Reshaping a nanobody against a bacterial HMA domain

The starting design was a 112-residue nanobody that sat against the helices and adjoining loops of a bacterial HMA domain-containing protein, making most of its contacts through CDR2. All structures and binding effects here were model predictions, and experiments might show something different.

Target sequence: MSTTSRIDLPAEGLTCAGDAPVLARKLEKLCGVVEAHVNPMTEIAYVDFEPGLFSVGEAVEVIRAFGCRTLGDGGTRRES

Starting nanobody: EVQLVESGGGLVQAGGSLRLSCVASGITLEDDLLAWYRQPPGNERDWVATIFEDHTRYADSVKGRFTVSRDNAKNTLYLQMNSLEPEDTATYYCWDADNTIWGQGTLVTVSS

Predicted starting complex, target first:
């Protein structure tokens, strides 16, 4: 039985609903990620992961490189 | 041994066009999340465009004017910049998120 945890990461700046599944697919390729969903309305990436394998920093870098603002960016729209 | 090298920058008049190239060595770009950033003089590095698989995204300030593309056979990322404005003046960097590596940058100067 696998153990999973969940983290919610901001993905601010999604301009098109079609971008959300693409970001989710890239996040799902990261080591330790079991499943990822991105909601373009809330602009949050929901990542289910295996704790010993997953790096939050890698997910943050993917979100930033996708052109979104996330943890630590000091952006103008930092909604909880 | 692993590096990204940008080229194609230069001086261009407003309304002009340039195509930037980012050639990778020591790594393969094909399946990577790739992006262009730019750093205007004295300012922070700003996101410009991203390509992943066949999906592309652009900052609002460049949408409709810039096109990002990739040639996997040449292991090269491109940025086609049209209708350039003085505000586009910056050092342009390519970024490979999968390998966490930046290029050295290529300077683009747009004169009025």
């Amino acid at each position: 039985m696998s153990t999973t945890s969940r983290i919610d990461l901001p993905a601010e700046g999604l301009t098109c609903a079609g971008d959300a599944p693409v970001l989710a697919r890239k996040l799902e390729k990261l080591c330790g990620v079991v499943e990822a969903h991105v909601n373009p309305m809330t602009e949050i990436a929901y990542v289910d992961f295996e704790p010993g394998l997953f790096s939050v920093g890698e997910a943050v870098e993917v979100i930033r490189a996708f052109g979104c603002r996330t943890l630590g960016d000091g952006g103008t729209r930092r909604e909880s | 041994e692993v590096q990204l090298v940008e080229s194609g920058g230069g001086l261009v008049q407003a309304g002009g066009s340039l195509r930037l190239s980012c050639v990778a060595s020591g790594i393969t770009l094909e399946d990577d999340l790739l992006a262009w950033y730019r750093q205007p003089p004295g300012n922070e590095r700003d996101w410009v465009a991203t390509i992943f698989e066949d999906h592309t995204r652009y900052a609002d300030s460049v949408k409709g004017r810039f096109t990002v593309s990739r040639d996997n056979a040449k292991n090269t990322l491109y940025l086609q910049m049209n209708s350039l404005e003085p505000e586009d003046t910056a050092t342009y960097y390519c970024w490979d998120a999968d390998n966490t590596i930046w290029g050295q940058g290529t300077l683009v100067t747009v004169s009025s």

Residues are numbered sequentially along each chain, not by an antibody scheme. In the binder's CDR2, T50 lay on target A65 and F66, F52 rested against target V22, K26 and K29, E53 paired with target R25, and H55 and R57 both engaged target D19. Binder L33 in CDR1 leaned on target K26 and A65, and D98 in CDR3 formed a salt bridge with that same lysine. From the framework, Y37 hydrogen-bonded to the backbone of target R64, and W47 covered target F66 and G67.

Each step made substitutions in the reference, the best design up to that point, and was compared with it.

With F52Q/A97S in place, predicted binding was weaker than for the reference. Binder F52 had packed against target V22, K26 and K29, whereas glutamine only grazed V22, K26 and F66. In CDR3, S97 brushed target V62 as lightly as alanine had brushed A65. The binder shifted, gaining hydrogen bonds to target E61 and R64 but losing packing on A65 and F66. The new polar contacts apparently did not make up for the lost nonpolar ones.

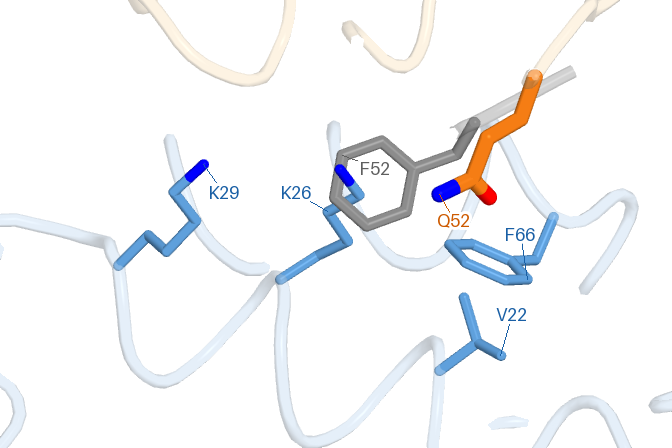
F52Q beside target V22, K26, K29 and F66, with the old side chain gray, the new one orange and target residues blue. Only one of the repeated predictions is pictured each time, with dashes for its possible hydrogen bonds; the text goes by what most predictions agree on, which may be fewer bonds.

Introduced into the binder, A35M/F52K severely compromised the predicted affinity. The variant could not be placed with confidence, so explanations rest on the old contacts. Binder A35, in CDR1, had just reached target A65, and methionine may have been too long for that gap. Lysine at 52 would have brought a positive charge up to target K26 and K29.

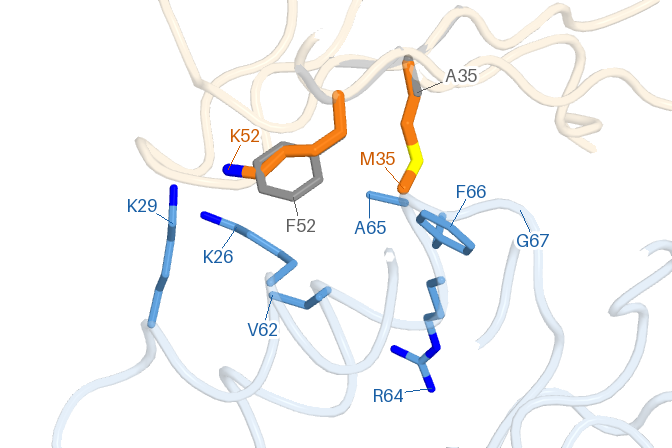
F52K and A35M laid onto the earlier pose, near target K26, K29, A65 and F66.

The H55R/T100Y variant, set against the reference, was a weaker binder in the model, and its position was uncertain. Binder H55 had hydrogen-bonded to target D19 while packing on D19 and V22. Arginine can pair with aspartate, but may not have reproduced the compact ring's fit. Binder T100, in CDR3, had no steady contact to lose, though an effect of the tyrosine could not be excluded.

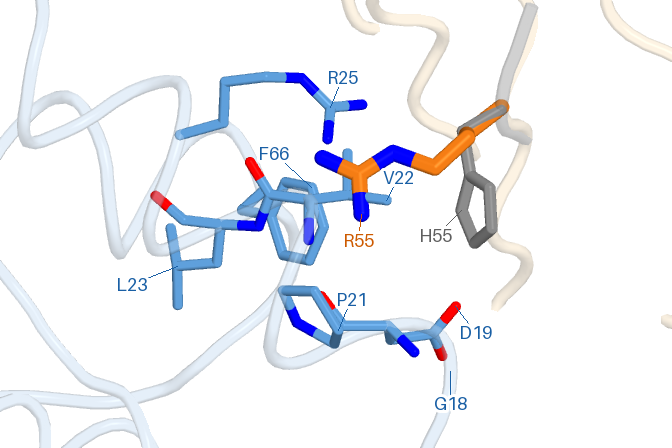
H55R laid onto the earlier pose, near target D19, V22 and R25.

The A35F/R57Y variant was predicted to bind far worse, and no reliable arrangement emerged. Binder R57 had formed a salt bridge with target D19, hydrogen-bonded to the backbone of G13 and F66, and packed on D19 and F66. Tyrosine lacks the charge for that role, while phenylalanine at 35 may have crowded target A65.

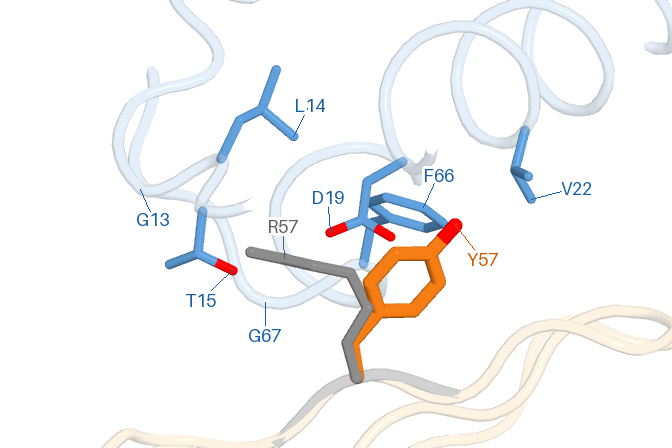
R57Y laid onto the earlier pose, near target G13, D19 and F66.

Next, T50E/R57N was examined. Computed binding was greatly diminished, leaving no dependable pose. Binder T50 had packed on target A65 and F66 and hydrogen-bonded to the A65 backbone, so glutamate would have put a charge on a largely nonpolar patch. Asparagine at 57 was neutral and probably too short to span target D19 and the nearby backbone.

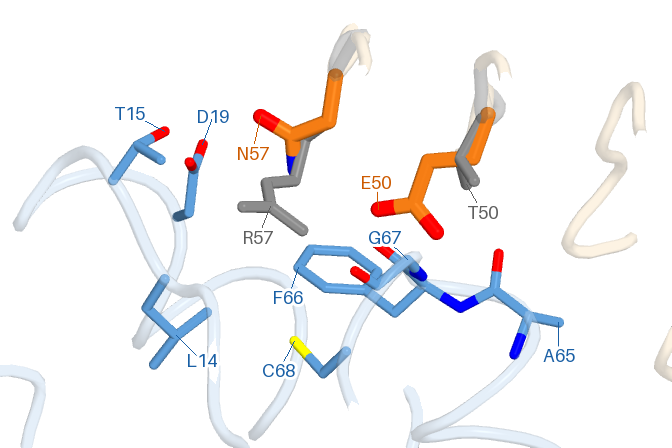
R57N and T50E laid onto the earlier pose, near target D19, A65 and F66.

With H55F/T100R in place, binding was predicted to be weaker than for the reference, and the docking was uncertain. Phenylalanine kept a ring at binder position 55 but could not make histidine's hydrogen bond to target D19. That loss was a plausible cause, although the arginine at the previously idle position 100 was not tested alone.

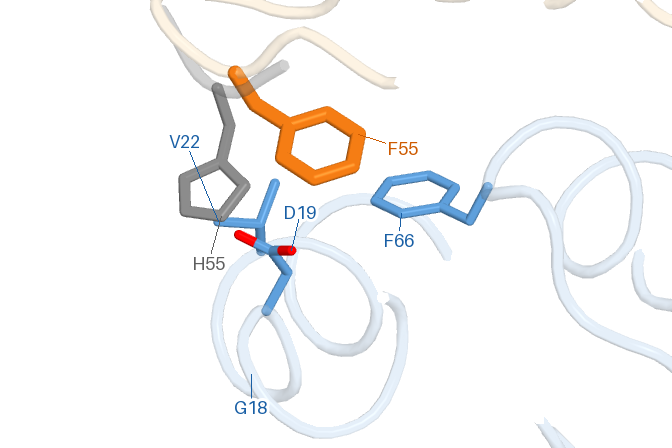
H55F beside target G18, D19, V22 and F66.

Bringing T50V/F52L into the binder improved its predicted affinity. Valine, about the size of threonine, gave up the hydrogen bond to target A65 but still packed on A65 and F66. Leucine at 52 stayed on target V22 and K26 and exchanged K29 for F66, while binder W47 gained packing on A65. Together the substitutions seemed to cover the nonpolar patch better, and the variant became the reference.

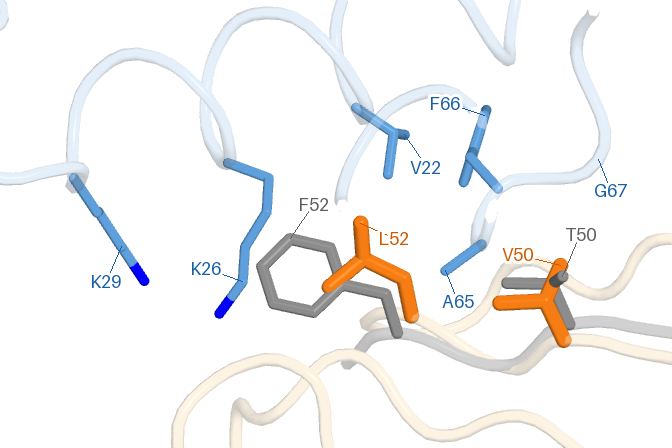
F52L and T50V beside target V22, K26, K29, A65 and F66.

Against this new reference, L52I/D98E was a weaker binder by prediction. Isoleucine kept target K26 and F66 but lost V22, perhaps because it branches closer to the backbone than leucine does. Binder E98 preserved the salt bridge to target K26, so the visible loss lay at 52, though the longer acid may have carried its own cost.

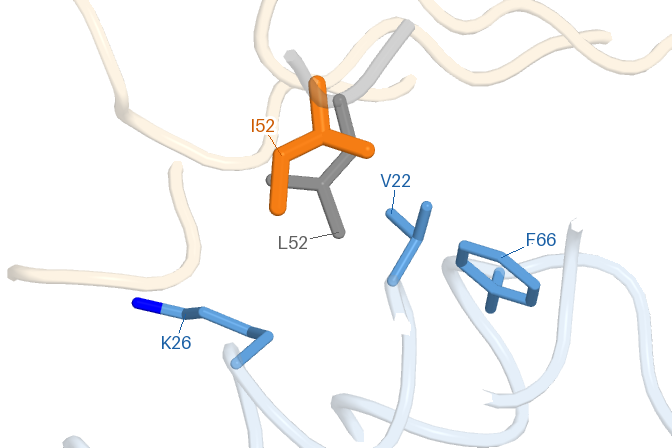
L52I beside target V22, K26 and F66.

The E53R/R57T variant bound far worse in the model and had no trustworthy placement. Binder E53 had paired with target R25, and arginine would have turned that attraction into repulsion. Threonine at 57 was unlikely to replace the salt bridge to target D19 or the backbone hydrogen bonds, which in this reference also included G67.

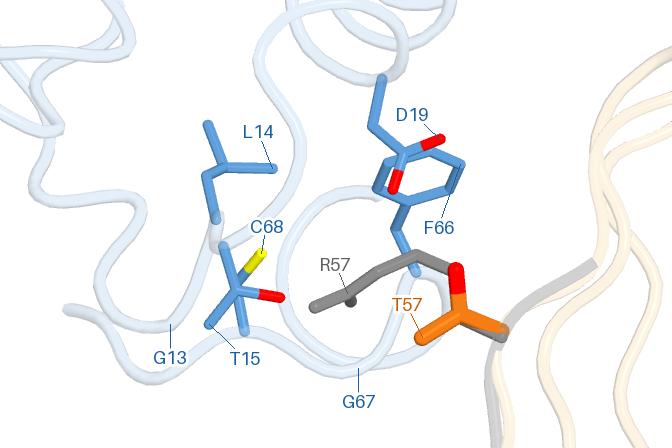
R57T laid onto the earlier pose, near target G13, D19, F66 and G67.

When L52I/R57L was examined, predicted binding fell sharply and the pose became unreliable. Leucine at binder position 57 could offer packing, but no charge for target D19 and no side-chain hydrogen bonds. Isoleucine at 52 had been less damaging alongside D98E, which suggested that losing the arginine accounted for the deeper fall.

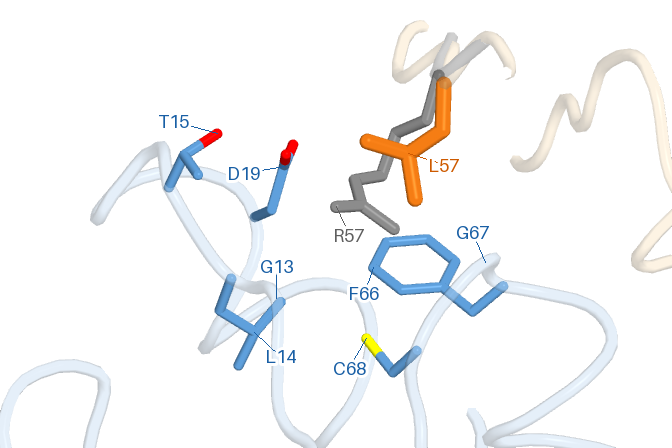
R57L laid onto the earlier pose, near target G13, D19, F66 and G67.

With D31W/L33D in CDR1, modelled binding was much weaker than for the reference, and no clear pose was found. Binder L33 had packed on target K26, A65 and F66, a mostly nonpolar setting where aspartate would probably be costly to bury. Binder D31 had hydrogen-bonded to target K26 through its backbone, and a bulky tryptophan may have disturbed the loop.

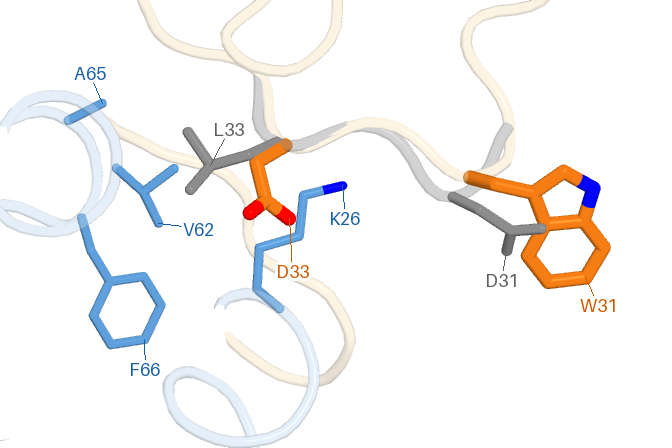
L33D and D31W laid onto the earlier pose, near target K26, V62, A65 and F66.

Introducing L33F/T100K raised the predicted affinity. Phenylalanine kept leucine's contacts with target K26, A65 and F66 and added V62, although binder V50 lost its packing on A65. Where T100 had made no steady contact, lysine formed salt bridges with target E58 and E61, extending the interface to an acidic stretch of helix. Both substitutions were carried forward. Arginine at 100 might have served similarly, but it had been tried only together with H55F.

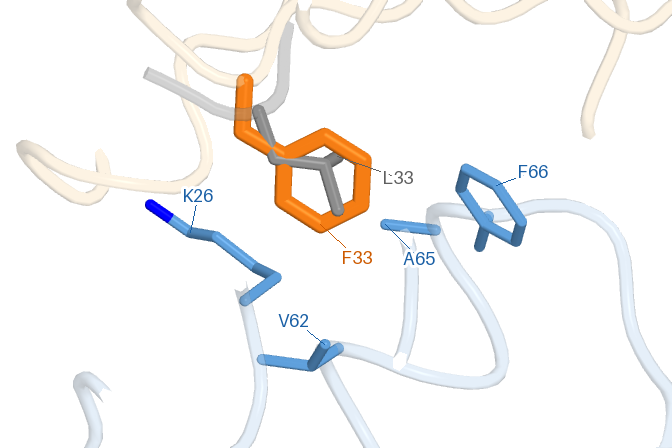
L33F beside target K26, V62, A65 and F66.

The D31G/A97N variant, compared with that reference, was predicted to be a far weaker binder. Neither aspartate nor glycine at 31 held a steady contact. Binder A97 had none either, and asparagine merely skimmed target K26, E61, V62 and A65. The pose moved, and binder L52, E53 and R57 lost contacts with target F66, V22 and G67, respectively. In this setting, the pair appeared to unseat CDR2 for little in return.

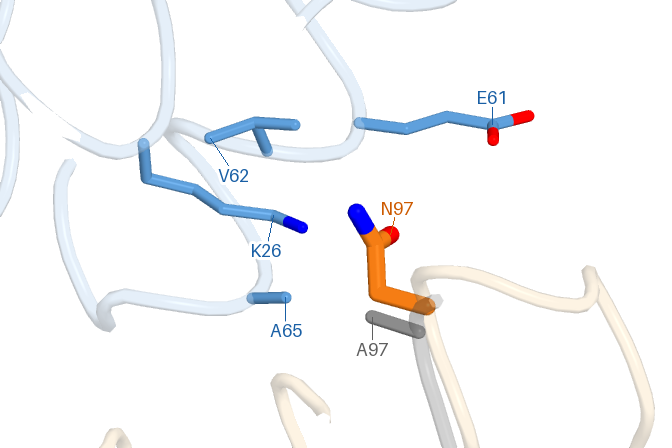
A97N beside target K26, E61, V62 and A65.

The F33L/L52Y variant bound better in the model and became the reference. Restoring binder L33 gave up packing on target V62 and F66, and tyrosine at 52 kept V22 and K26 but left F66. Elsewhere, binder V50 regained target A65 and H55 gained F66, while E53 lost V22 and R57 lost its bond to G67. These mixed changes did not clearly explain the gain, but they showed that F33 was dispensable with Y52 and K100 present.

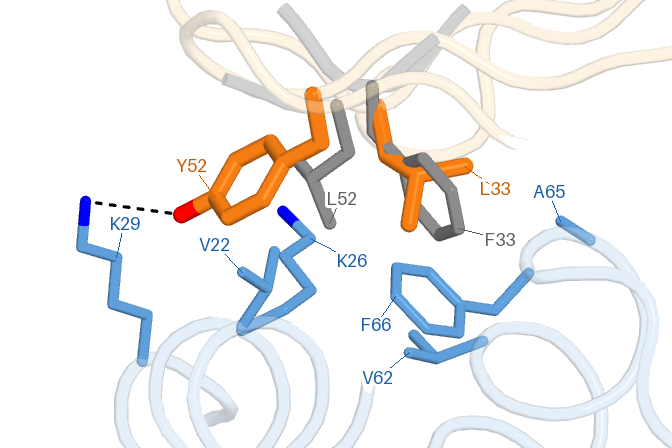
F33L and L52Y beside target V22, K26, V62, A65 and F66.

Then L33P/H55Y was examined. Predicted binding was much reduced, and the binder's position was unresolved. Proline at 33 would have constrained CDR1 and shortened the side chain resting on target K26 and A65. Tyrosine at 55 can hydrogen-bond, but its greater length may not have suited histidine's niche against target D19, V22 and F66.

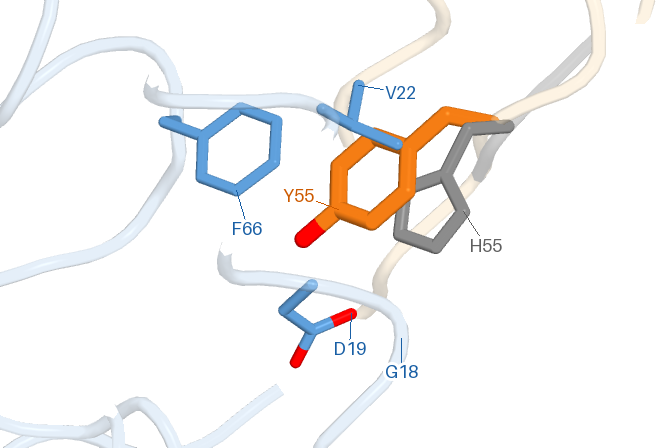
H55Y laid onto the earlier pose, near target D19, V22 and F66.

With Y52D/R57Y in place, computed binding was far weaker than for the reference, with no convincing pose. Aspartate removed the ring that had lain on target V22 and K26, and tyrosine at 57 again removed the charge facing target D19. Either loss could have been responsible.

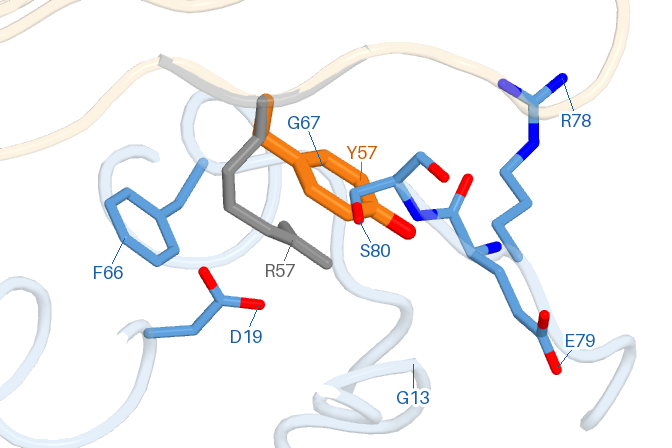
R57Y laid onto the earlier pose, near target G13, D19, F66 and G67.

Placed in the binder, A35I/Y52E badly compromised the predicted affinity and left the docking in doubt. Glutamate at 52 might seem a natural partner for target K26, but the residues favored here had packed against that lysine and V22, suggesting that nonpolar surface mattered more than charge. Isoleucine was also another enlargement of binder A35, close to target A65.

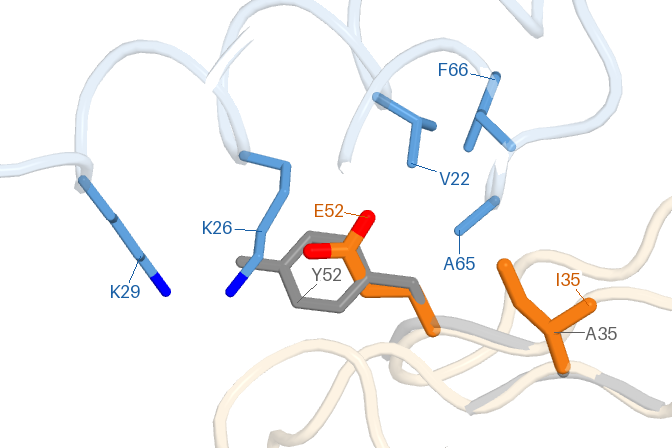
Y52E and A35I laid onto the earlier pose, near target V22, K26, A65 and F66.

The D31G/A97N variant, now set against the reference carrying L33 and Y52, was predicted to be a stronger binder and was kept. Position 31 still made no steady contact, but binder N97 packed on target A65, which alanine had not done. The same pair had been very harmful alongside F33 and L52. Perhaps the smaller leucine at 33 left room for asparagine near A65, an example of how a substitution's value can depend on its neighbors.

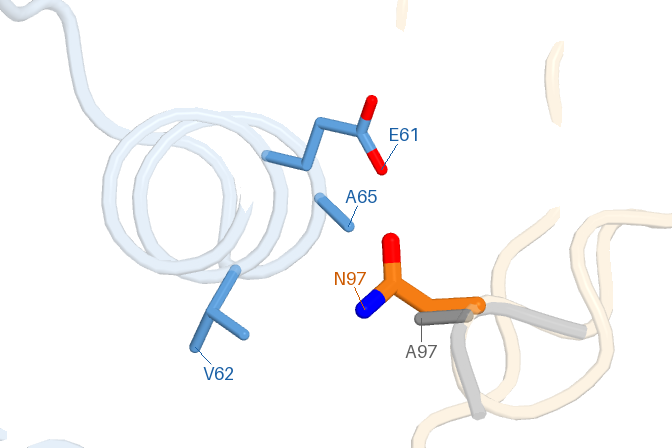
A97N beside target E61, V62 and A65.

The R57K/W95Y variant was predicted to bind about as well, and the reference stayed. Lysine still packed on target D19 and F66 and hydrogen-bonded to the G13 backbone, with G67 replacing F66 as a backbone partner. The salt bridge to D19 was lost, while binder H55 gained packing on target G18. In CDR3, position 95 touched the target only lightly with either ring. A long, positive hydrogen-bond donor at 57 thus seemed to matter more than the salt bridge itself.

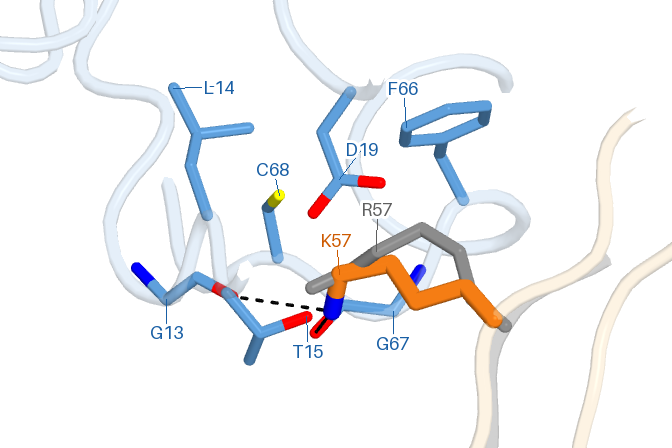
R57K beside target G13, D19, F66 and G67.

The best design overall carried D31G/T50V/F52Y/A97N/T100K. It was predicted to bind far better than the starting nanobody, with a confidently modelled interface.

Final nanobody: EVQLVESGGGLVQAGGSLRLSCVASGITLEGDLLAWYRQPPGNERDWVAVIYEDHTRYADSVKGRFTVSRDNAKNTLYLQMNSLEPEDTATYYCWDNDNKIWGQGTLVTVSS

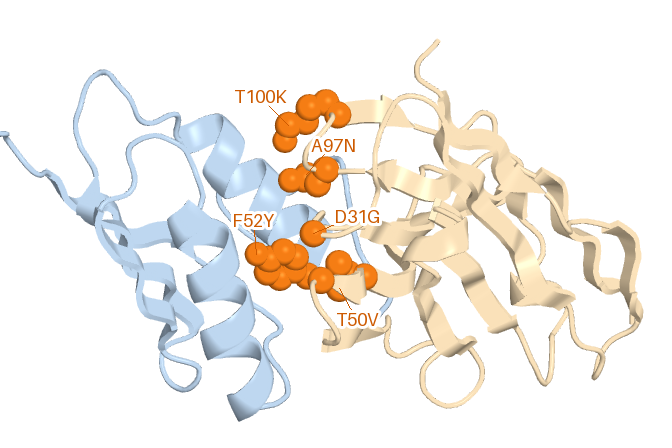
The final complex, with the target pale blue, the binder pale orange and the side chains that differ from the start as orange spheres.

Because substitutions came in pairs, preferences at single positions remained inferences. The predictions favored nonpolar cover over target V22, A65, F66 and the stem of K26, supplied by binder L33, W47, a small residue such as valine at 50, and tyrosine or leucine at 52. Around target D19, they favored histidine at 55 and arginine or lysine at 57, reaching the nearby backbone. Matched charges completed the interface: binder E53 with target R25, D98 with target K26, and K100 with target E58 and E61. The G31/N97 pair helped only alongside L33 and Y52.

The predictions argued against neutral residues at 57, replacing H55, enlarging A35, reversing the charge at 53, proline at 33, charges at 33, 50 or 52, and glutamine or isoleucine at 52.